# Substitutions in a nanobody directed at an SHSP domain

A phenylalanine on a β-strand, surrounded by leucines and valines and bordered by polar loops, marks the site studied here on an SHSP domain-containing protein from Ericales. The binder was a nanobody of 113 residues. Binding was never measured, and every structure and outcome below came from computational prediction.

Target sequence: MENQDKPVVVLTGTAKEGKAGLPLGTVDIGRSENAYLFRVGLPGVRRNARDLKCDIHADGRVHIEGVAGDARIVKDKSAYDMKVKQLCPSGPFTITFGLPGPVDPRLSFFNFRGDGVLEVVVLSKSP

Starting nanobody: DVQLQASGGGSVQAGGSLRLSCVASQNLNKFDFLGWYRQVPGSQRERVALIHLELKFYAGSVEGRFTISRDNAKNSIYLQMNNLKPEDSAVYYCRAINRRSYWGQGTQVTVSS

Co-folded model of the target and the binder:
């Protein structure tokens, strides 16, 4: 151990309030008159990732699975001694939650935002 | 009874622009989704762009080039298509969705090399 001082990370403004950035798997769920909106934080997931799946079931269950980060970079850790590790770990993940009610999965629409948020609207089956 | 009338298609060279319009016979606020789809002969219709409230959804192949918008006062939905490519050639259909799905008659877009 050649370095006894640890690096300091200073947070100000919005970052200081404790939710700067997107933790993997954070979920917002909203409801309109005839639809549900959900947003899922997927940092480290590429927008065109072939291993990202989002399954919406008619009873309202949602299952999301994929792989976060570039596993090739993480696998070669011998080159660097990580002094601060605050980013989400890379690797496979699953995220499961329920919407407040039943839906029509055939009427679901996806947008994977450039900031790493998967944004989905799906029509509800009940008022 | 909902009617959608699409217009604005035509022929343009690659790199050009077109603006599609779709006029609805009812107030746009009666629909949960409003959007544009396209179809090449022999293929299924594919989503191009969609509006839900303030949210806009785009197919990856058109993101950054196409912009969907709405004008509630005119009961109209628009698709501004910039930097057109030959692969954008298709019949474009507007769609409005609530508990039922309504389609316009389509307007042909042809992009030549």
């Amino acid at each position: 151990m050649e370095n006894q001082d640890k690096p300091v990370v200073v947070l100000t403004g919005t970052a200081k309030e404790g939710k700067a950035g997107l933790p993997l798997g954070t979920v917002d769920i909203g409801r309109s008159e005839n639809a549900y909106l959900f947003r899922v934080g997927l940092p480290g997931v590429r927008r065109n990732a072939r291993d990202l799946k989002c399954d919406i079931h008619a009873d309202g269950r949602v299952h999301i699975e994929g792989v976060a980060g570039d596993a090739r970079i993480v696998k070669d850790k011998s080159a660097y001694d990580m002094k601060v590790k605050q980013l989400c770990p890379s690797g496979p993940f699953t995220i499961t939650f329920g919407l407040p009610g039943p839906v029509d999965p055939r009427l679901s629409f996806f947008n994977f935002r450039g900031d790493g948020v998967l944004e989905v609207v799906v029509l509800s089956k009940s008022p | 009874d909902v009617q959608l009338q699409a217009s604005g298609g035509g022929s343009v060279q690659a790199g050009g622009s077109l603006r599609l319009s779709c006029v609805a016979s009812q107030n746009l606020n009666k629909f949960d989704f409003l959007g544009w789809y396209r179809q090449v002969p022999g293929s299924q219709r594919e989503r191009v762009a969609l509006i839900h409230l303030e949210l806009k959804f785009y197919a990856g192949s058109v993101e950054g080039r196409f912009t969907i918008s709405r004008d509630n006062a005119k009961n109209s939905i628009y698709l501004q298509m910039n930097n057109l490519k030959p692969e954008d050639s298709a019949v474009y259909y507007c769609r409005a969705i609530n508990r039922r799905s309504y389609w316009g008659q389509g307007t042909q877009v042809t992009v030549s090399s």

Residues are numbered sequentially along each chain, with no antibody numbering scheme. At each step a script made substitutions in the best nanobody so far, called the parent sequence. At the outset, the target's Phe109 lay against binder residues Phe33 (CDR1), Arg47 (framework), Leu50 and Phe57 (both CDR2).

## Step 1. Positions 97 and 99

With threonine in place of Ile97 and lysine in place of Arg99, predicted affinity was lower. Both CDR3 residues had been peripheral, Ile97 grazing the target's Phe109 and Leu123, and Arg99 its Asn34 and Pro127. The variant could not be placed reliably on the target, and such slight contacts did not explain why.

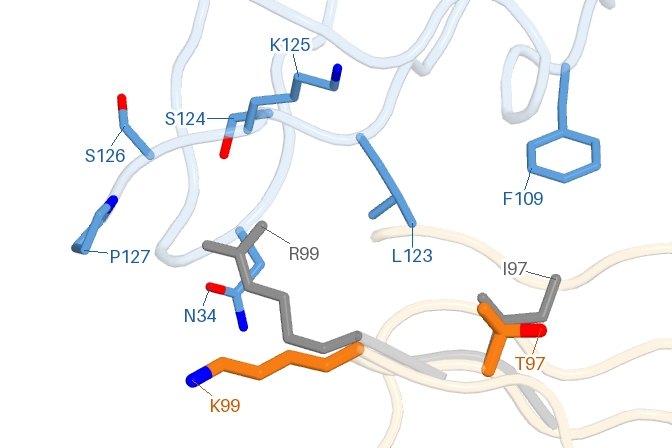
Thr97 and Lys99 overlaid on the parent pose near target Asn34, Phe109, Leu123 and Pro127, with old side chains gray, new ones orange and target residues blue. Here and below, any dashes link polar atoms that lie close in one sampled model; the text counts only contacts that most of the models share.

## Step 2. Positions 33, 55 and 99

Tryptophan in place of both Phe33 and Arg99, with tyrosine in place of Leu55, came out behind in the prediction. Phe33 had rested on the target's Phe109, Val121 and Leu123, and CDR2's Leu55 on its Leu37 and Glu119. Three larger side chains may have crowded the interface, but no dependable pose showed this.

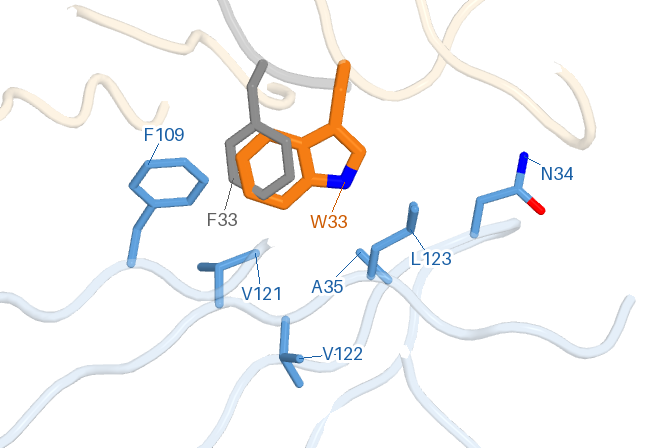
Tryptophan in place of Phe33, near target Phe109, Val121 and Leu123.

## Step 3. Positions 52, 55 and 57

Asparagine in place of His52, valine in place of Leu55 and tyrosine in place of Phe57 were predicted to destabilize the complex. In the parent sequence, CDR2's His52 touched target Val121, while Phe57 spanned Phe109, Phe110, Asn111 and Val121. Shortening two side chains may have thinned this packing, although the new arrangement was uncertain.

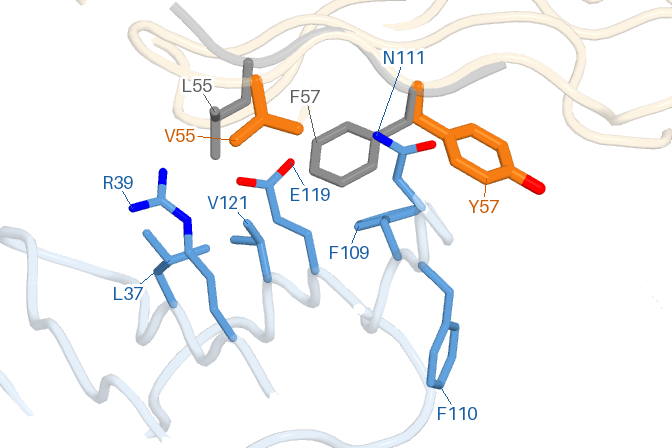
Tyr57 and Val55 overlaid on the parent pose near target Leu37, Phe109, Asn111 and Glu119.

## Step 4. Positions 33 and 57

Predicted affinity fell with tyrosine in place of both Phe33 and Phe57, and no convincing binding mode emerged. Both rings had contacted the target's Phe109 and Val121. Tyrosine adds a hydroxyl, which is costly to bury without a hydrogen-bond partner, so either substitution could have been responsible.

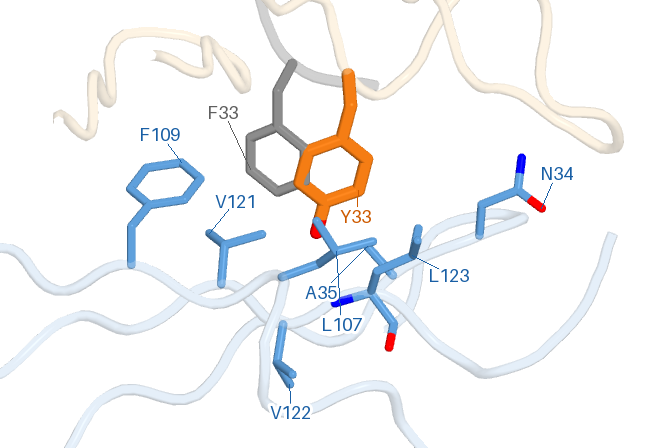
Tyrosine in place of Phe33, near target Phe109, Val121 and Leu123.

## Step 5. Positions 55 and 57

A variant with valine in place of Leu55 and serine in place of Phe57 finished behind the parent sequence in the prediction. Its position was unresolved. Both side chains were smaller and presumably covered less of the target surface between Leu37 and Phe109.

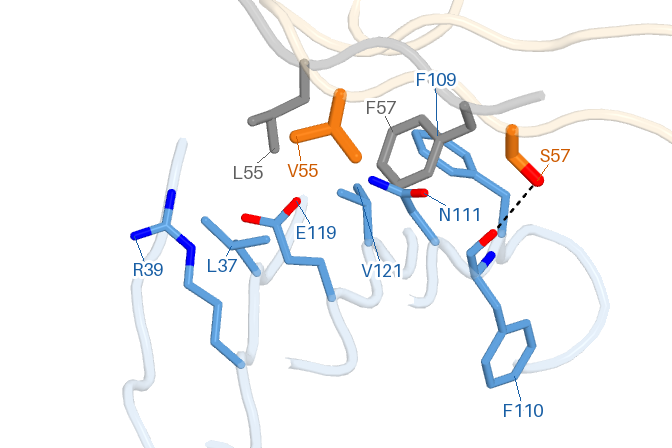
Ser57 and Val55 near target Leu37, Phe109, Glu119 and Val121.

## Step 6. Positions 52, 56 and 57

Aspartate in place of His52, with asparagine in place of both Lys56 and Phe57, lowered predicted affinity and left the pose in doubt. Lys56 had only brushed target Asn111. The other substitutions exchanged rings beside target Val121 for short polar groups, plausibly a poor match for a nonpolar neighbor.

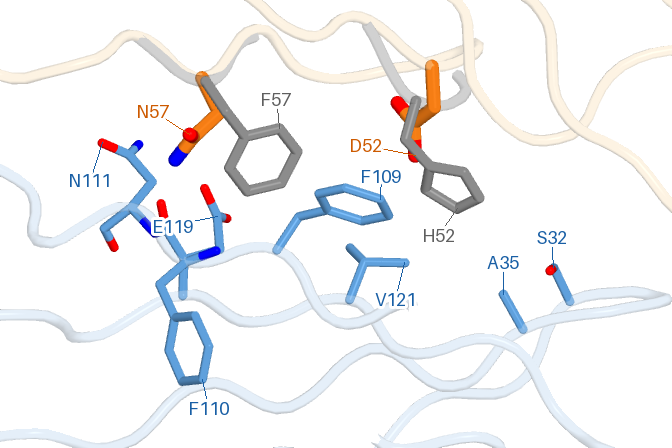
Asn57 and Asp52 overlaid on the parent pose near target Phe109, Asn111 and Val121.

## Step 7. Positions 28 and 97

The complex was predicted to be less stable with isoleucine in place of Leu28 and aspartate in place of Ile97. CDR1's Leu28 had made no consistent contact with the target. Asp97 may have brought a charge too near the target's Phe109 and Leu123, though there was no trustworthy pose to confirm it.

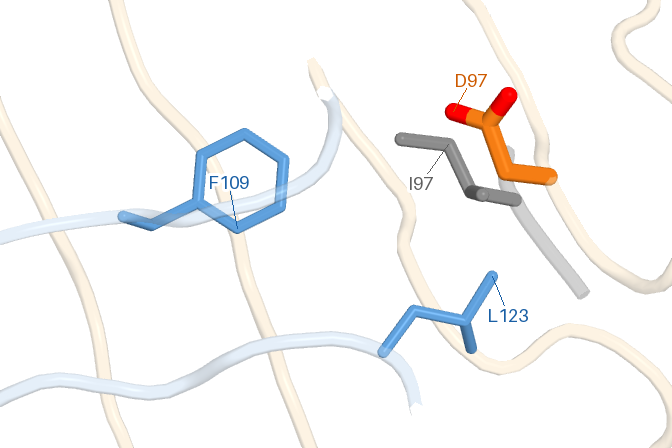
Aspartate in place of Ile97, near target Phe109 and Leu123.

## Step 8. Positions 32, 57 and 99

Serine in place of Asp32, aspartate in place of Phe57 and phenylalanine in place of Arg99 came out behind in the prediction, without a settled pose. CDR1's Asp32 had lain against target Asn34 and Leu123. Those contacts may have suffered, and a carboxylate at position 57 seemed ill suited to the target's Phe109 and Val121.

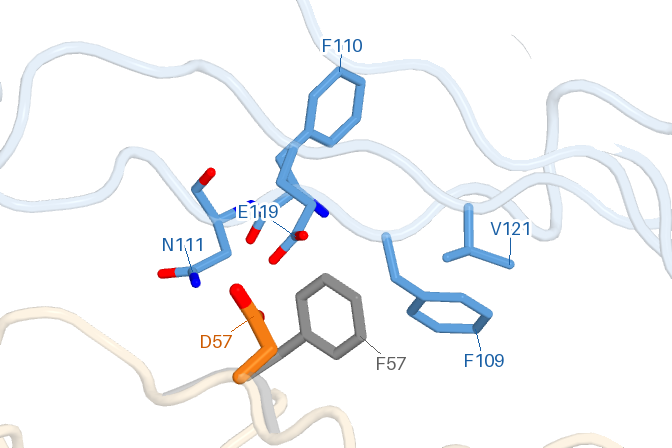
Asp57, in place of phenylalanine, overlaid on the parent pose near target Phe109, Asn111 and Val121.

## Step 9. Positions 32, 55 and 57

Methionine in place of Asp32, arginine in place of Leu55 and leucine in place of Phe57 gave lower predicted affinity. Arg55 might in principle have paired with target Glu119, which Leu55 had touched, but the complex was too poorly defined to show a salt bridge or locate the loss.

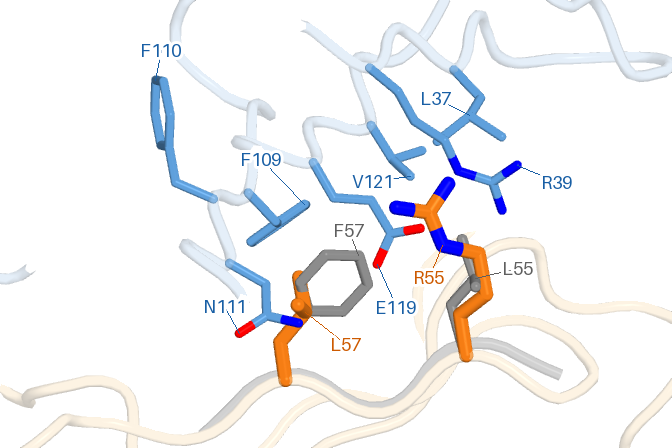
Leu57 and Arg55 overlaid on the parent pose near target Leu37, Arg39, Phe109 and Glu119.

## Step 10. Positions 32, 57 and 97

Isoleucine in place of Asp32, with tyrosine in place of both Phe57 and Ile97, was predicted to destabilize the complex. All three original residues had touched the target's Phe109 or Leu123. Their bulkier replacements yielded no credible pose, and the starting design remained the parent sequence.

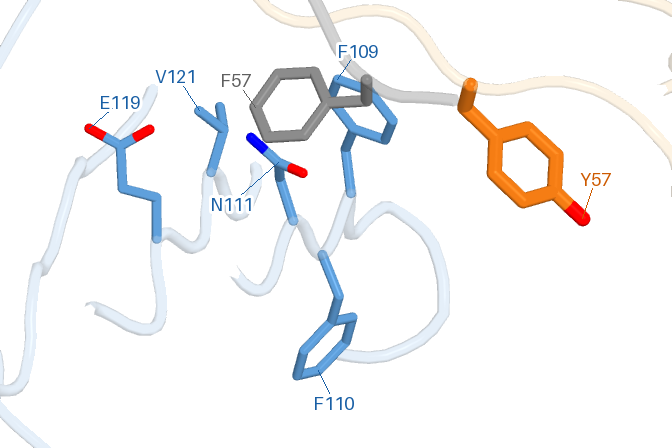
Tyrosine in place of Phe57, near target Phe109, Phe110, Asn111 and Val121.

## Step 11. Positions 31, 97 and 99

With aspartate in place of Phe31, threonine in place of Ile97 and lysine in place of Arg99, predicted affinity was much higher. Phe31, in CDR1, had lacked any lasting target contact. Asp31 hydrogen-bonded to the target's Ser32 and to the backbone of its Glu33 and Asn34, and also bonded to Asn34 through its own backbone. These bonds apparently outweighed the nearby negative charge of Glu33.

The binder's Phe33 additionally reached target Ala35 and Val122, while its Asp32 lost contact with Asn34. Thr97 and Lys99 only skimmed target Leu107 and Ser126, respectively. Because that pair alone had come out behind in step 1, the gain could be traced to Asp31. All three substitutions were carried forward.

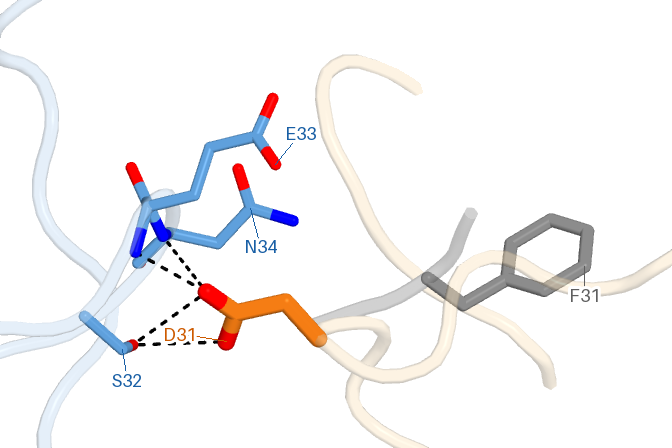
Aspartate in place of Phe31 beside target Ser32, Glu33 and Asn34, with the old binder overlaid on the new pose.

## Step 12. Positions 57 and 98

Histidine in place of Phe57 and glycine in place of Asn98 came out ahead in the prediction. His57 kept only Phe109 among its target neighbors, and CDR3's Gly98, like the asparagine, lightly touched target Asn34 and Leu123. The binder's Arg47 and Leu55 lost contact with target Phe109 and Leu37, respectively.

In exchange, binder Asn29 and Asp32 gained hydrogen bonds to target Glu33 and Asn34, and binder Phe33 reached target Leu107. The nanobody may have settled closer on its CDR1 side, although neither substitution could be credited alone. Both entered the parent sequence.

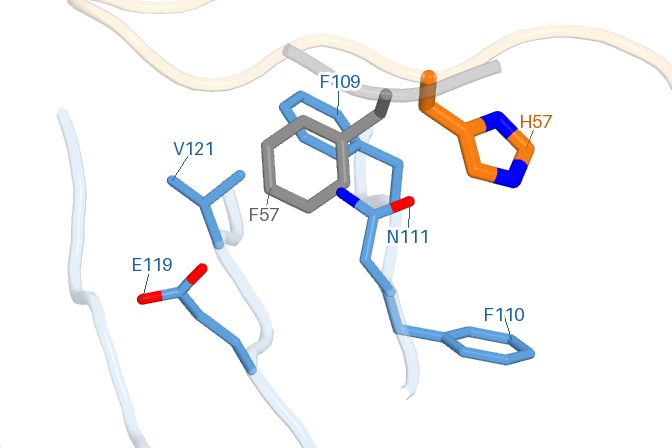
Histidine in place of Phe57, near target Phe109, Asn111 and Val121.

## Step 13. Positions 31, 50 and 97

Predicted affinity dropped sharply with asparagine in place of Asp31, tyrosine in place of Leu50 and glutamine in place of Thr97. Asn31 hydrogen-bonded to target Glu33 but lost the aspartate's bonds to Ser32 and the loop backbone. Tyr50 retained the contacts with target Leu107 and Phe109 and bonded to the Ser108 backbone, which binder Arg47 ceased to do. Gln97 held target Leu107 more loosely than threonine had, and binder Phe33 lost target Val121 and Val122. The damage thus appeared widely spread.

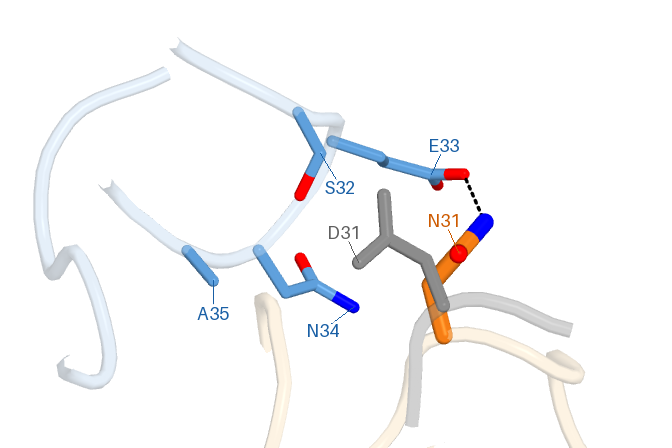
Asparagine in place of Asp31, beside target Ser32, Glu33 and Asn34.

## Step 14. Positions 33 and 55

Tyrosine in place of Phe33 and phenylalanine in place of Leu55 were predicted to destabilize the complex severely, and no reliable pose remained. Phe33 had been nestled among target Ala35, Leu107, Phe109, Val121, Val122 and Leu123, surroundings unlikely to welcome a hydroxyl. The larger ring at position 55, where leucine had met target Phe109 and Glu119, could also have contributed.

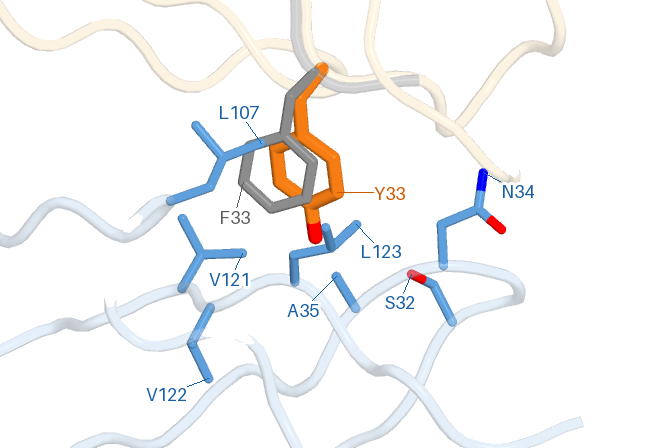
Tyr33, in place of phenylalanine, overlaid on the parent pose near target Ala35, Leu107, Val121 and Leu123.

## Step 15. Positions 33 and 57

Tryptophan in place of Phe33 and arginine in place of His57 fell far behind in the prediction. Trp33 kept the nonpolar contacts and hydrogen-bonded to the backbone of target Asn34, while Arg57 stayed on Phe109 and bonded to the Ser108 backbone. However, binder Asn29 lost its bond to target Glu33, and binder Asp31, despite a new bond to Asn34, no longer lay snugly against Ser32 and Glu33. The added bulk may have shifted CDR1, but the contacts did not fully explain so large a loss.

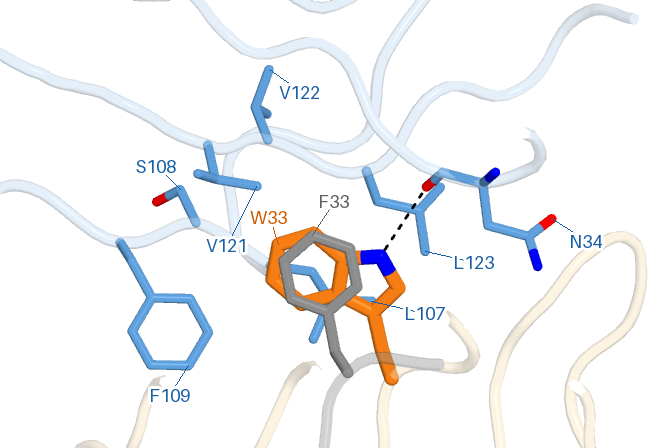
Tryptophan in place of Phe33, near target Asn34, Leu107, Phe109 and Leu123.

## Step 16. Positions 32 and 50

Tyrosine in place of Asp32 and methionine in place of Leu50 gave much lower predicted affinity. Tyr32 merely grazed target Asn34, to which the aspartate had hydrogen-bonded. Met50 kept target Leu107 and Phe109 and added Ser108, yet binder Asp31, His52 and Leu55 lost close contact with target Ser32, Ala35 and Glu119, respectively. The extra reach apparently did not compensate for loosening elsewhere.

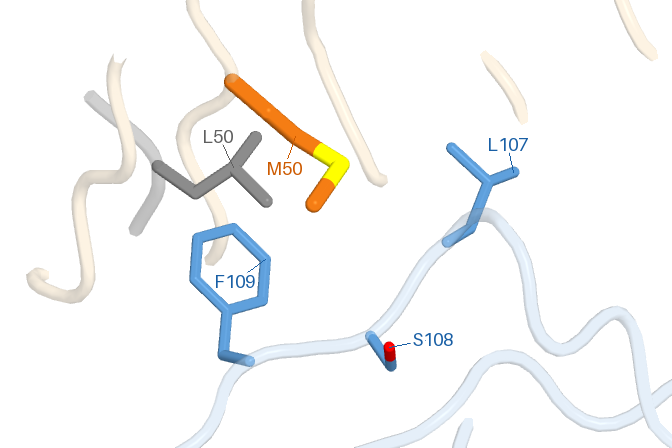
Methionine in place of Leu50, near target Leu107, Ser108 and Phe109.

## Step 17. Positions 33 and 50

The predicted complex was greatly destabilized by serine in place of Phe33 and threonine in place of Leu50. Both original residues had covered the target's Leu107 and Phe109. Small hydroxyl-bearing side chains probably left this hydrophobic patch unfilled, consistent with the absence of a well-defined pose.

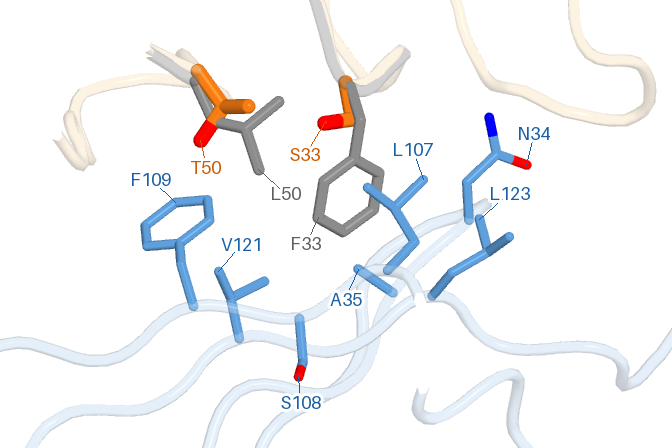
Ser33 and Thr50 overlaid on the parent pose near target Leu107, Phe109, Val121 and Leu123.

## Step 18. Positions 31, 56 and 98

Asparagine in place of both Asp31 and Lys56, with phenylalanine in place of Gly98, came out behind in the prediction. As in step 13, Asn31 bonded to target Glu33 but gave up Ser32 and the loop backbone. Asn56 lacked the lysine's main-chain bond to target Asn111. Phe98 settled against target Glu33 and Asn34, making a main-chain bond to the latter, while binder Asn29 and Asp32 lost their bonds to those residues. The ring may have intruded on the CDR1 network.

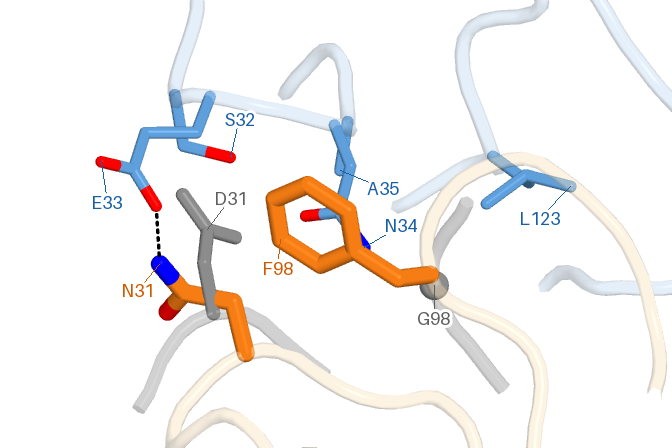
Asn31 and Phe98 beside target Ser32, Glu33, Asn34 and Leu123.

## Step 19. Positions 32, 52 and 57

With phenylalanine in place of Asp32, valine in place of His52 and tyrosine in place of His57, predicted affinity was far lower and the pose indeterminate. Phenylalanine could not supply the aspartate's side-chain bond to target Asn34, and valine probably could not span target Ala35, Phe109 and Val121 as His52 had. The effect of Tyr57 could not be separated from these.

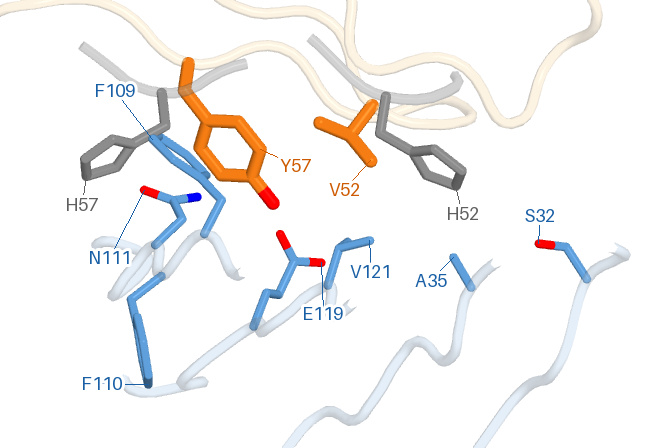
Tyr57 and Val52 near target Ala35, Phe109 and Val121.

## What the predictions favored at this site

The best design was that of step 12, carrying Asp31, His57, Thr97, Gly98 and Lys99. It came out far ahead of the starting nanobody in the prediction, with a moderately confident interface.

Final nanobody: DVQLQASGGGSVQAGGSLRLSCVASQNLNKDDFLGWYRQVPGSQRERVALIHLELKHYAGSVEGRFTISRDNAKNSIYLQMNNLKPEDSAVYYCRATGKRSYWGQGTQVTVSS

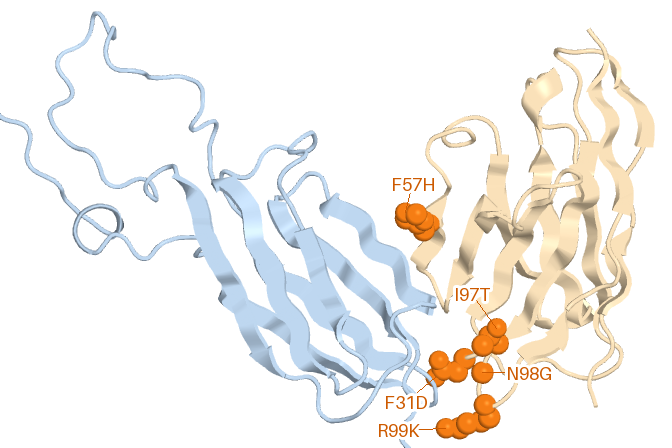
The final complex, with the target pale blue, the binder pale orange and side chains that differ from the start as orange spheres.

The predictions favored a polar anchor beside a hydrophobic core. The best-supported feature was aspartate at binder position 31, a short hydrogen-bond acceptor for the target's Ser32 and the backbone of Glu33 and Asn34. The binder's Asn29 and Asp32 bonded to the same loop. In the core, binder Phe33 filled the patch around target Leu107, Phe109, Val121 and Leu123, while Leu50, His52, Leu55 and His57 gathered around Phe109. Binder Arg47 and the main chain of Lys56 added bonds to the target's Ser108 backbone and Asn111, and CDR3 contributed little beyond Thr97 on target Leu107.

Since substitutions were made in groups, the cautions are less certain. The predictions disfavored variants with asparagine at binder position 31, bulky or nonpolar residues at 32, larger or hydroxyl-bearing residues at 33, or replacements for Leu50, His52 and Leu55. They favored keeping the aspartate anchor and the phenylalanine core together over adding contacts that disturbed either.